# A Minibinder Against a Clavicipitaceae Expansin Module Protein

The surface covered by this binder is a patchwork of strands and loops on an expansin module family protein from the Clavicipitaceae. A tryptophan leads into a loop bearing a tyrosine, a histidine and a leucine, with acidic side chains and a stretch of helix nearby. All structures and binding effects described here are computed, and none has been measured.

Target sequence: MLTIAKALAAVMALTLTANAAPTPETENMNELDARDNGDFTWYHTGLGACGWTNHNGELVAAVGHALYDRTRPCGRRIRAHHRGKSIVVTVVDRCEGCKDNDVDFTPEGFKRLVGSLGPGRVRGTWEFI

Starting binder, 63 residues: MKKTMTIDDFSFTYDNGVYSFKYNGKFMRLNERGHPEVKEAMEKDDPEKLRELAKEYIELIEQ

In silico complex, binder last:
Amino acid sequence: MLTIAKALAAVMALTLTANAAPTPETENMNELDARDNGDFTWYHTGLGACGWTNHNGELVAAVGHALYDRTRPCGRRIRAHHRGKSIVVTVVDRCEGCKDNDVDFTPEGFKRLVGSLGPGRVRGTWEFI
Amino acid sequence: MKKTMTIDDFSFTYDNGVYSFKYNGKFMRLNERGHPEVKEAMEKDDPEKLRELAKEYIELIEQ
């Protein structure tokens, strides 16, 4: 006699395989920081904490003050992601008002990643490269 | 410590080591190290200097 097996089983089974550890092709030789979302903002650029004077048209950024002090990241590059777009910028400054996951971009960097300066603050992720 | 100077249709704010500029509902940061003229003008309560500085910042923030 027919039984009433609901189709729910198919959905449940797929979710629990949760994809094991990262696939081999995502196995990085370097341990990249996997960051939660942070605030992406922009600032008027000038003399930065790294001792360089940078300009608003450059692809450079500031990172959060605690992260800066802990890792001394001057000259390192980061890749930042927002809504399927990414950009590479160089760390040149310390953002006193930023948390560890936040990045404060030059106007040019923010415009390229986000599309315009108007949003002022968006969510994104980033990693050192 | 927080201090805001509102002039015309823009404002400058110092808050806990951070300067910012606000105009037309938008804001941007100005780090203290790179903007000694903003710091000086706010410490001296100099609205005319802040108006002068704001011209560039308004133009930029509207992009």
């Amino acid at each position: 006699m027919l039984t009433i097996a609901k189709a729910l089983a198919a959905v449940m089974a797929l979710t629990l395989t949760a994809n094991a550890a990262p696939t081999p092709e995502t196995e990085n030789m370097n341990e990249l920081d996997a960051r939660d979302n942070g605030d992406f903002t922009w600032y008027h650029t000038g003399l930065g904490a790294c001792g360089w004077t940078n300009h608003n048209g450059e692809l450079v950024a500031a990172v959060g003050h605690a992260l800066y002090d802990r890792t001394r990241p001057c000259g390192r590059r980061i890749r930042a992601h927002h809504r399927g777009k990414s950009i590479v910028v160089t760390v040149v400054d310390r953002c006193e008002g930023c948390k560890d996951n936040d990045v404060d971009f030059t106007p040019e960097g923010f415009k390229r990643l986000v599309g315009s300066l108007g949003p002022g603050r968006v969510r994104g992720t980033w990693e050192f490269i | 410590m927080k201090k805001t100077m509102t002039i015309d249709d823009f404002s400058f704010t110092y808050d806990n080591g951070v300067y910012s500029f606000k105009y037309n509902g938008k804001f941007m940061r100005l780090n203290e190290r790179g903007h000694p003229e903003v710091k000086e003008a706010m410490e001296k309560d100099d609205p005319e200097k802040l108006r002068e500085l704001a011209k560039e910042y308004i133009e930029l923030i509207e992009q």

The binder's fourth strand lies along target residues T41 to H44, and the loop after it reaches target L47 to A49. Its second helix faces target W42, H44 and P107, while its third strand approaches target E96.

Each mutant is compared with the baseline, the best design so far. Its swaps carry forward only if it becomes the new baseline.

## E56R

Binder E56, in the second helix, rests against target H44 and hydrogen-bonds to it. The swap to arginine is computed to be unfavorable. The mutant cannot be placed reliably on the target, plausibly because a longer, positive hydrogen-bond donor cannot replace a carboxylate beside the histidine.

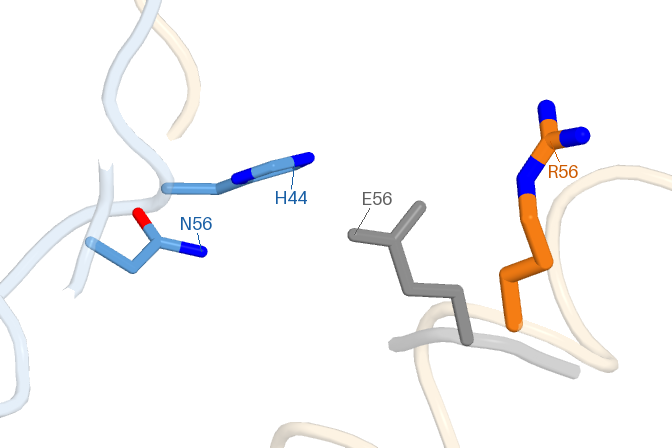
Binder swap E56R near target H44 and N56, with the old side chain in gray, the new one in orange and target residues in blue. These views use one predicted model apiece and draw its polar contacts as dashes; the text counts only contacts that most of the models share.

## V18E+E37D

Binder V18, in the third strand, touches target E96, while E37, in the first helix, has no lasting target contact. The modelled interface improves, and this mutant becomes the baseline. E18 hydrogen-bonds to the backbone of target G97, and D37 remains unengaged. The added bond is the likelier explanation, although neither swap is tested alone.

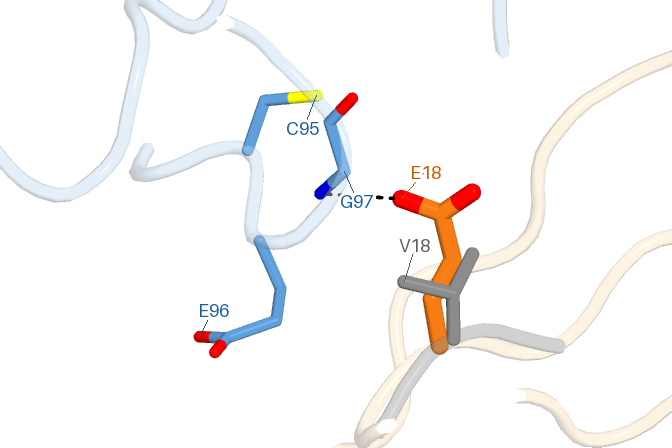
Binder swap V18E beside target C95, E96 and G97.

## L30K

Binder L30, in the fourth strand, lies against target H44. Lysine brings a large predicted loss, and no dependable binding arrangement emerges. Leucine probably gives the histidine ring a nonpolar surface that a flexible, charged side chain supplies poorly.

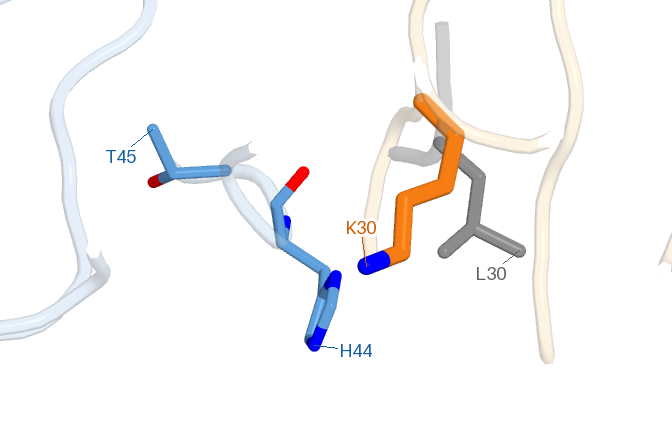
Binder swap L30K, overlaid on the earlier pose, with target H44 and T45.

## F27W+L30Q

In the binder's fourth strand, F27 grazes target T41, W42 and G120, and L30 contacts target H44. The predicted effect is strongly negative, leaving the binder's placement uncertain. A polar residue at position 30 may again be at fault, but the bulk of W27 could also contribute.

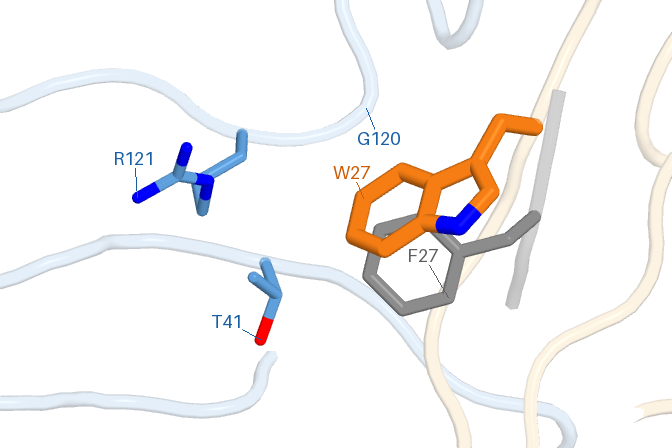
Binder swap F27W near target T41, G120 and R121.

## M28W

Binder M28, also in the fourth strand, nestles against target W42 and H44. With tryptophan, the modelled interface deteriorates sharply, and new contacts cannot be assigned. A flexible methionine can presumably adapt to these rings where a broad, rigid indole cannot.

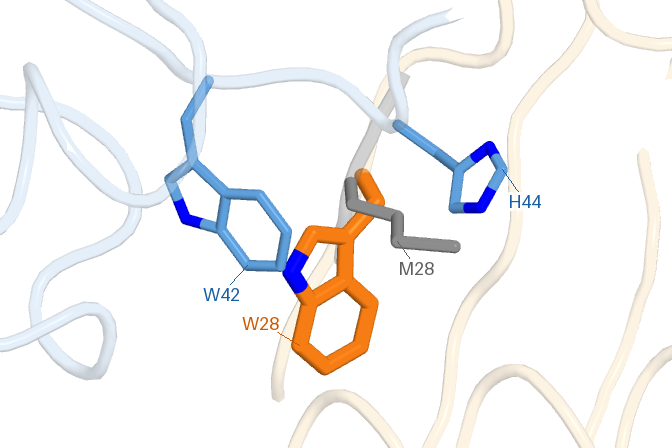
Binder swap M28W, overlaid on the earlier pose, with target W42 and H44.

## Y57Q

Binder Y57 leans on target H44 from the second helix. Glutamine is computed to be highly unfavorable, and the complex has no well-defined arrangement. Removing the aromatic ring probably takes away part of the wall around the histidine.

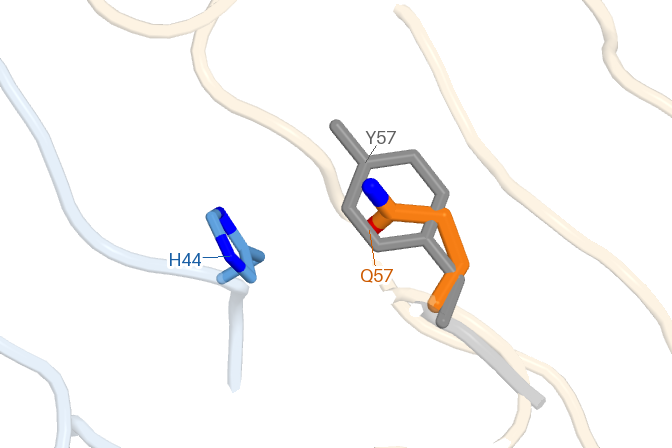
Binder swap Y57Q, overlaid on the earlier pose, with target H44.

## Q63M

Q63, the binder's C-terminal residue, hydrogen-bonds to target K111. The swap produces a large predicted loss. The binder sits differently, with M63 touching target P107 and K111 and bonding to that lysine through its own backbone. Losing the polar side chain may matter, though the shift makes a purely local explanation uncertain.

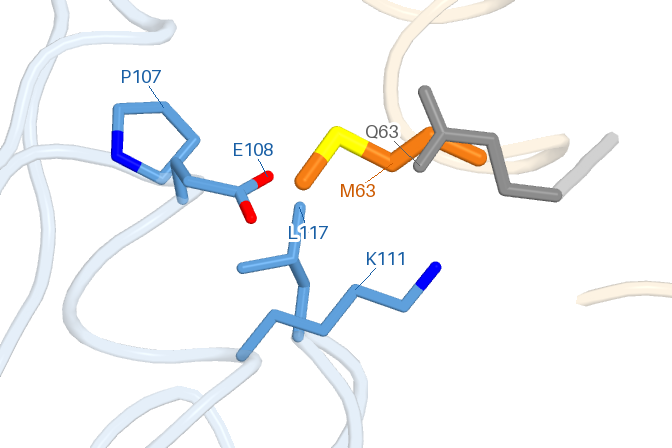
Binder swap Q63M with target P107, E108, K111 and L117, the earlier binder overlaid on the mutant's pose.

## E18V+I61L

Binder E18 bonds to the backbone of target G97, and I61, in the second helix, contacts target W42. The modelled interface deteriorates markedly. V18 again touches target E96, and L61 still meets W42. The missing hydrogen bond or the altered branching against the tryptophan could be responsible, but the contacts hardly explain so large an effect.

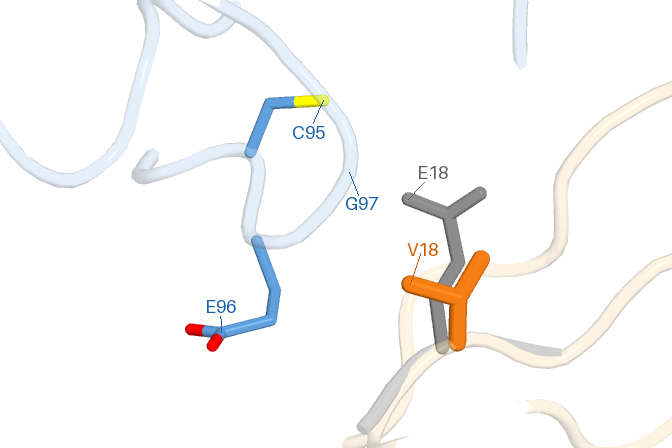
Binder swap E18V beside target C95, E96 and G97.

## L60K

In the baseline, binder L60 reaches from the second helix to target W42, H44 and P107. The predicted effect of lysine is strongly negative, with no trustworthy placement of the binder. This cluster of rings probably offers little compensation for stripping water from a charged amine.

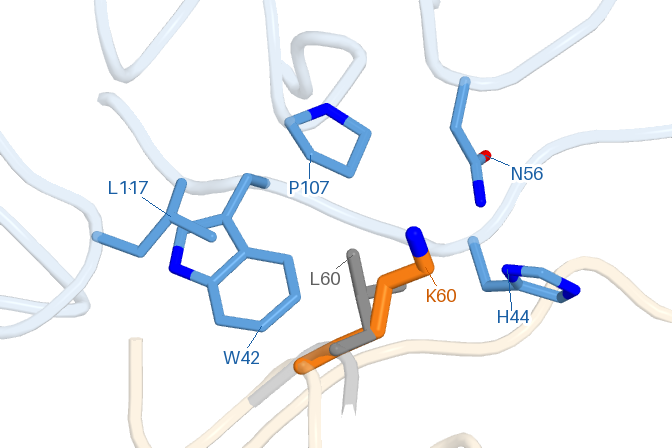
Binder swap L60K among target W42, H44, N56, P107 and L117.

## H35Q+Q63D

Binder loop residue H35 touches target H44 and hydrogen-bonds to its backbone and side chain, while binder Q63 bonds to target K111. The pair is computed to be very unfavorable. The binder relocates: Q35 has no persistent contact, and D63 bonds to target R35, R83 and G84. These bonds seem a poor trade for the original ones, and either swap could cause the move.

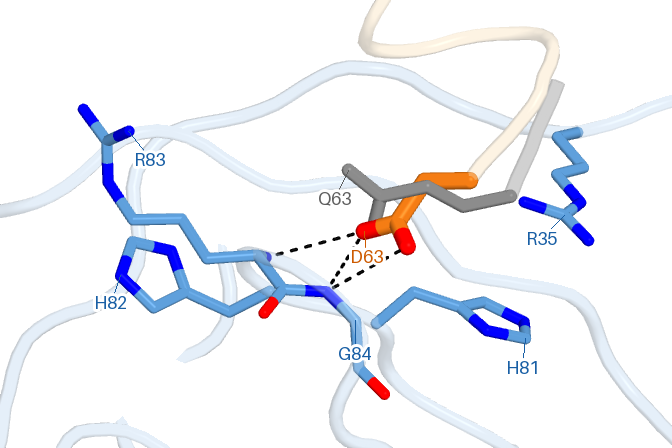
Binder swap Q63D with target R35 and H81 to G84, the earlier binder overlaid on the mutant's pose.

## E18L+K26L

Binder E18 bonds to the backbone of target G97, and K26, in the fourth strand, just brushes target G118. The result is a large predicted loss. L26 settles against G118, but L18 finds no regular partner. Elsewhere, binder N31 and Q63 lose their respective hydrogen bonds to target L47 and K111, and binder E56 loses its packing against target H44. The new nonpolar contact apparently cannot offset this wider loosening.

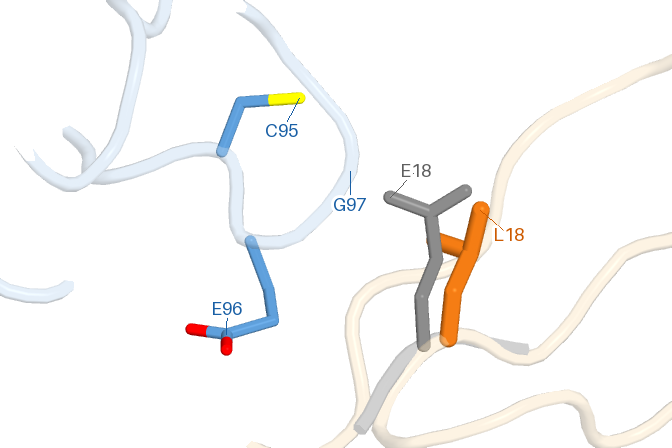
Binder swap E18L beside target C95, E96 and G97.

## F27L+R29W

Binder F27 only skims the target, whereas R29 contacts target T41, Y43 and C95, hydrogen-bonds to T41 and forms a salt bridge with D104. Its backbone also pairs with that of target W42 and H44. The modelled interface deteriorates severely, and the binding geometry is unresolved. Replacing a charged partner of the aspartate with a bulky neutral ring is the likelier cause, although F27L may share in it.

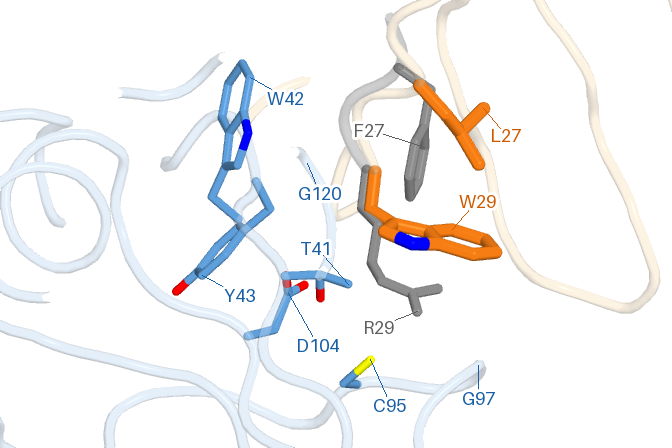
Binder swaps F27L+R29W, overlaid on the earlier pose, with target T41, W42, Y43, C95, D104 and G120.

## R33W

Binder loop residue R33 runs along target L47, G48 and A49 and, in the baseline, forms a salt bridge with target D93. Tryptophan is computed to be strongly unfavorable, yielding no convincing complex. It cannot keep the charge pairing and may be too rigid to follow the target loop.

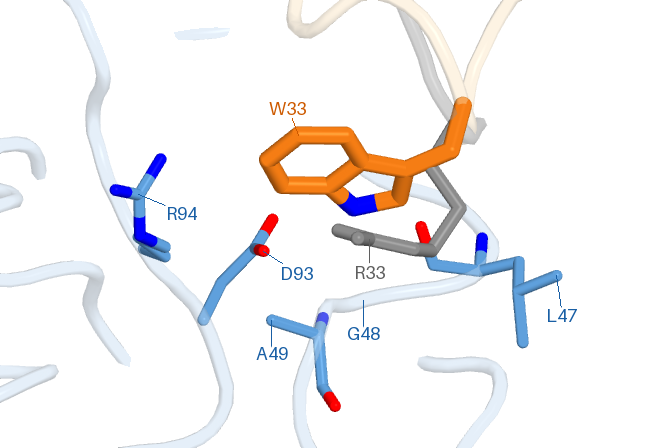
Binder swap R33W, overlaid on the earlier pose, with target L47, G48, A49, D93 and R94.

## S20Y

Binder S20, in the third strand, makes no sustained target contact. Tyrosine gives a predicted gain, and this mutant becomes the baseline. Y20 lightly touches target G97, while binder R29 loses its hydrogen bond to target T41. These contacts do not explain the gain; tyrosine's preference for strands may help steady the binder.

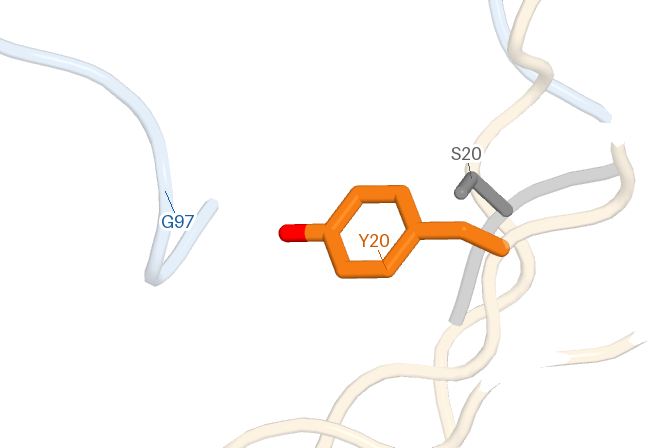
Binder swap S20Y near target G97.

## H35Q+L60W

Binder H35 touches and hydrogen-bonds to target H44, and binder L60 now rests on target W42 and P107. The predicted effect is strongly negative. Q35 hydrogen-bonds to H44 but lacks the histidine's packing, and W60 spreads across target W42, H44, N56 and P107. Binder N31 gains contacts with target Y43 and H44, while binder M28 loses Y43. Crowding by the indole or loss of the ring at position 35 may outweigh the added contacts.

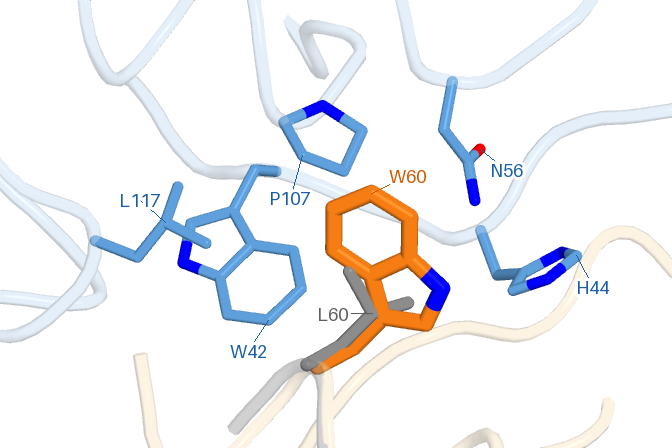
Binder swap L60W among target W42, H44, N56, P107 and L117.

## H35S+L60V

Smaller side chains replace binder H35, a partner of target H44, and binder L60, which covers target W42 and P107. The modelled interface deteriorates greatly. S35 disengages, and V60 scarcely reaches the target. Binder N31 gains contacts along target Y43 to T45, but the backbone bond between binder G34 and target L47 disappears. Either replacement may be too short to fill its site.

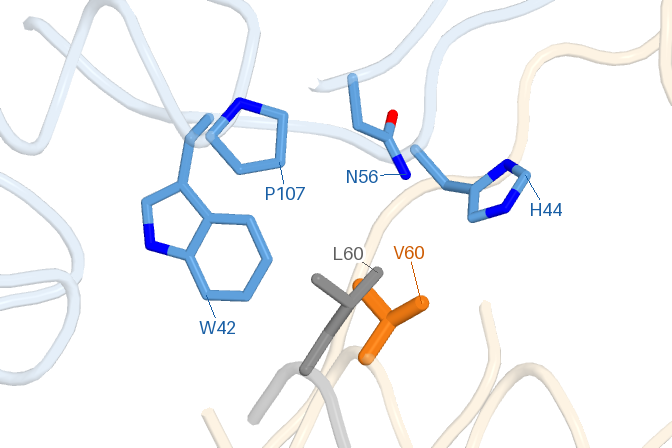
Binder swap L60V among target W42, H44, N56 and P107.

## E18K+G34P

In this baseline, binder E18 touches target E96 and bonds to its backbone, while binder G34 makes a backbone-to-backbone hydrogen bond with target L47. The mutant shows a large predicted loss and cannot be positioned with confidence. Proline lacks an amide hydrogen and restricts the backbone, so it may disrupt the loop, though the charge reversal at position 18 could also contribute.

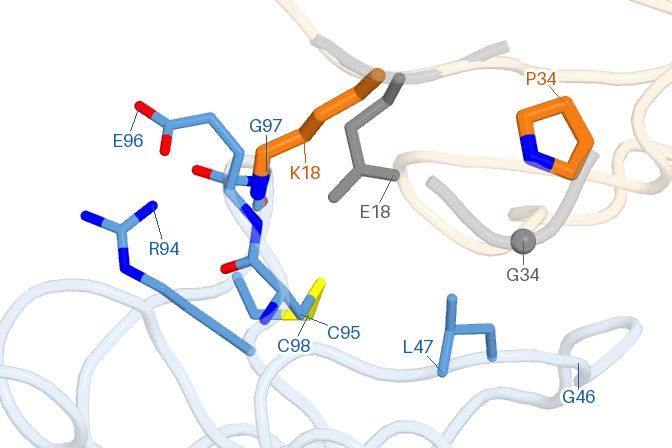
Binder swaps E18K+G34P, overlaid on the earlier pose, with target G46, L47 and R94 to C98.

## The resulting design

The best design is V18E+S20Y+E37D, which has a confidently modelled interface and a large predicted gain over the start.

Final sequence: MKKTMTIDDFSFTYDNGEYYFKYNGKFMRLNERGHPDVKEAMEKDDPEKLRELAKEYIELIEQ

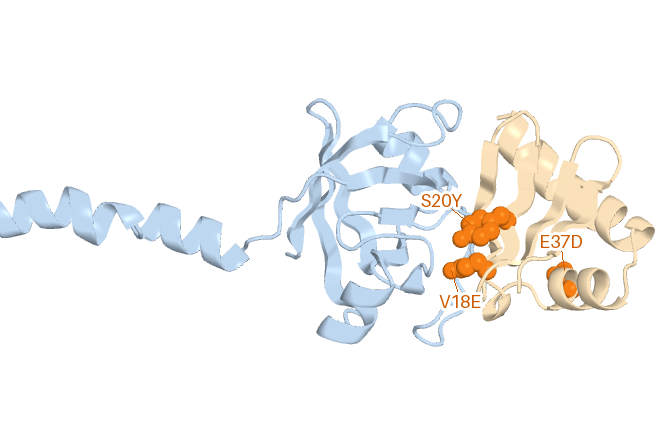
The whole complex, with the target in pale blue, the binder in pale orange and the side chains of V18E+S20Y+E37D as orange spheres.

## What this target wants from a binder

The predictions favor a close-fitting enclosure for target H44, built from the nonpolar and aromatic surfaces of binder M28, L30 and Y57 and the hydrogen bonds of binder H35 and E56. Beside it, target W42 and P107 appear best suited by a medium-sized nonpolar side chain, such as leucine, at binder position 60.

They also favor arginine at binder position 29, which in the final model forms salt bridges with target D93 and D104 and pairs its backbone with target H44. In the following binder loop, R33 and a flexible G34 follow the target around L47, and at the terminus a polar Q63 meets target K111.

The predicted gains come with changes outside this core: tyrosine at binder position 20 and, with less certain credit, a hydrogen-bonding glutamate at position 18, near target E96 and G97. The models argue against putting charged or polar residues in the nonpolar positions, reversing the charge of binder E56, or introducing tryptophan into closely fitted sites. Extra contacts are no assurance of a predicted gain when established ones are lost in exchange.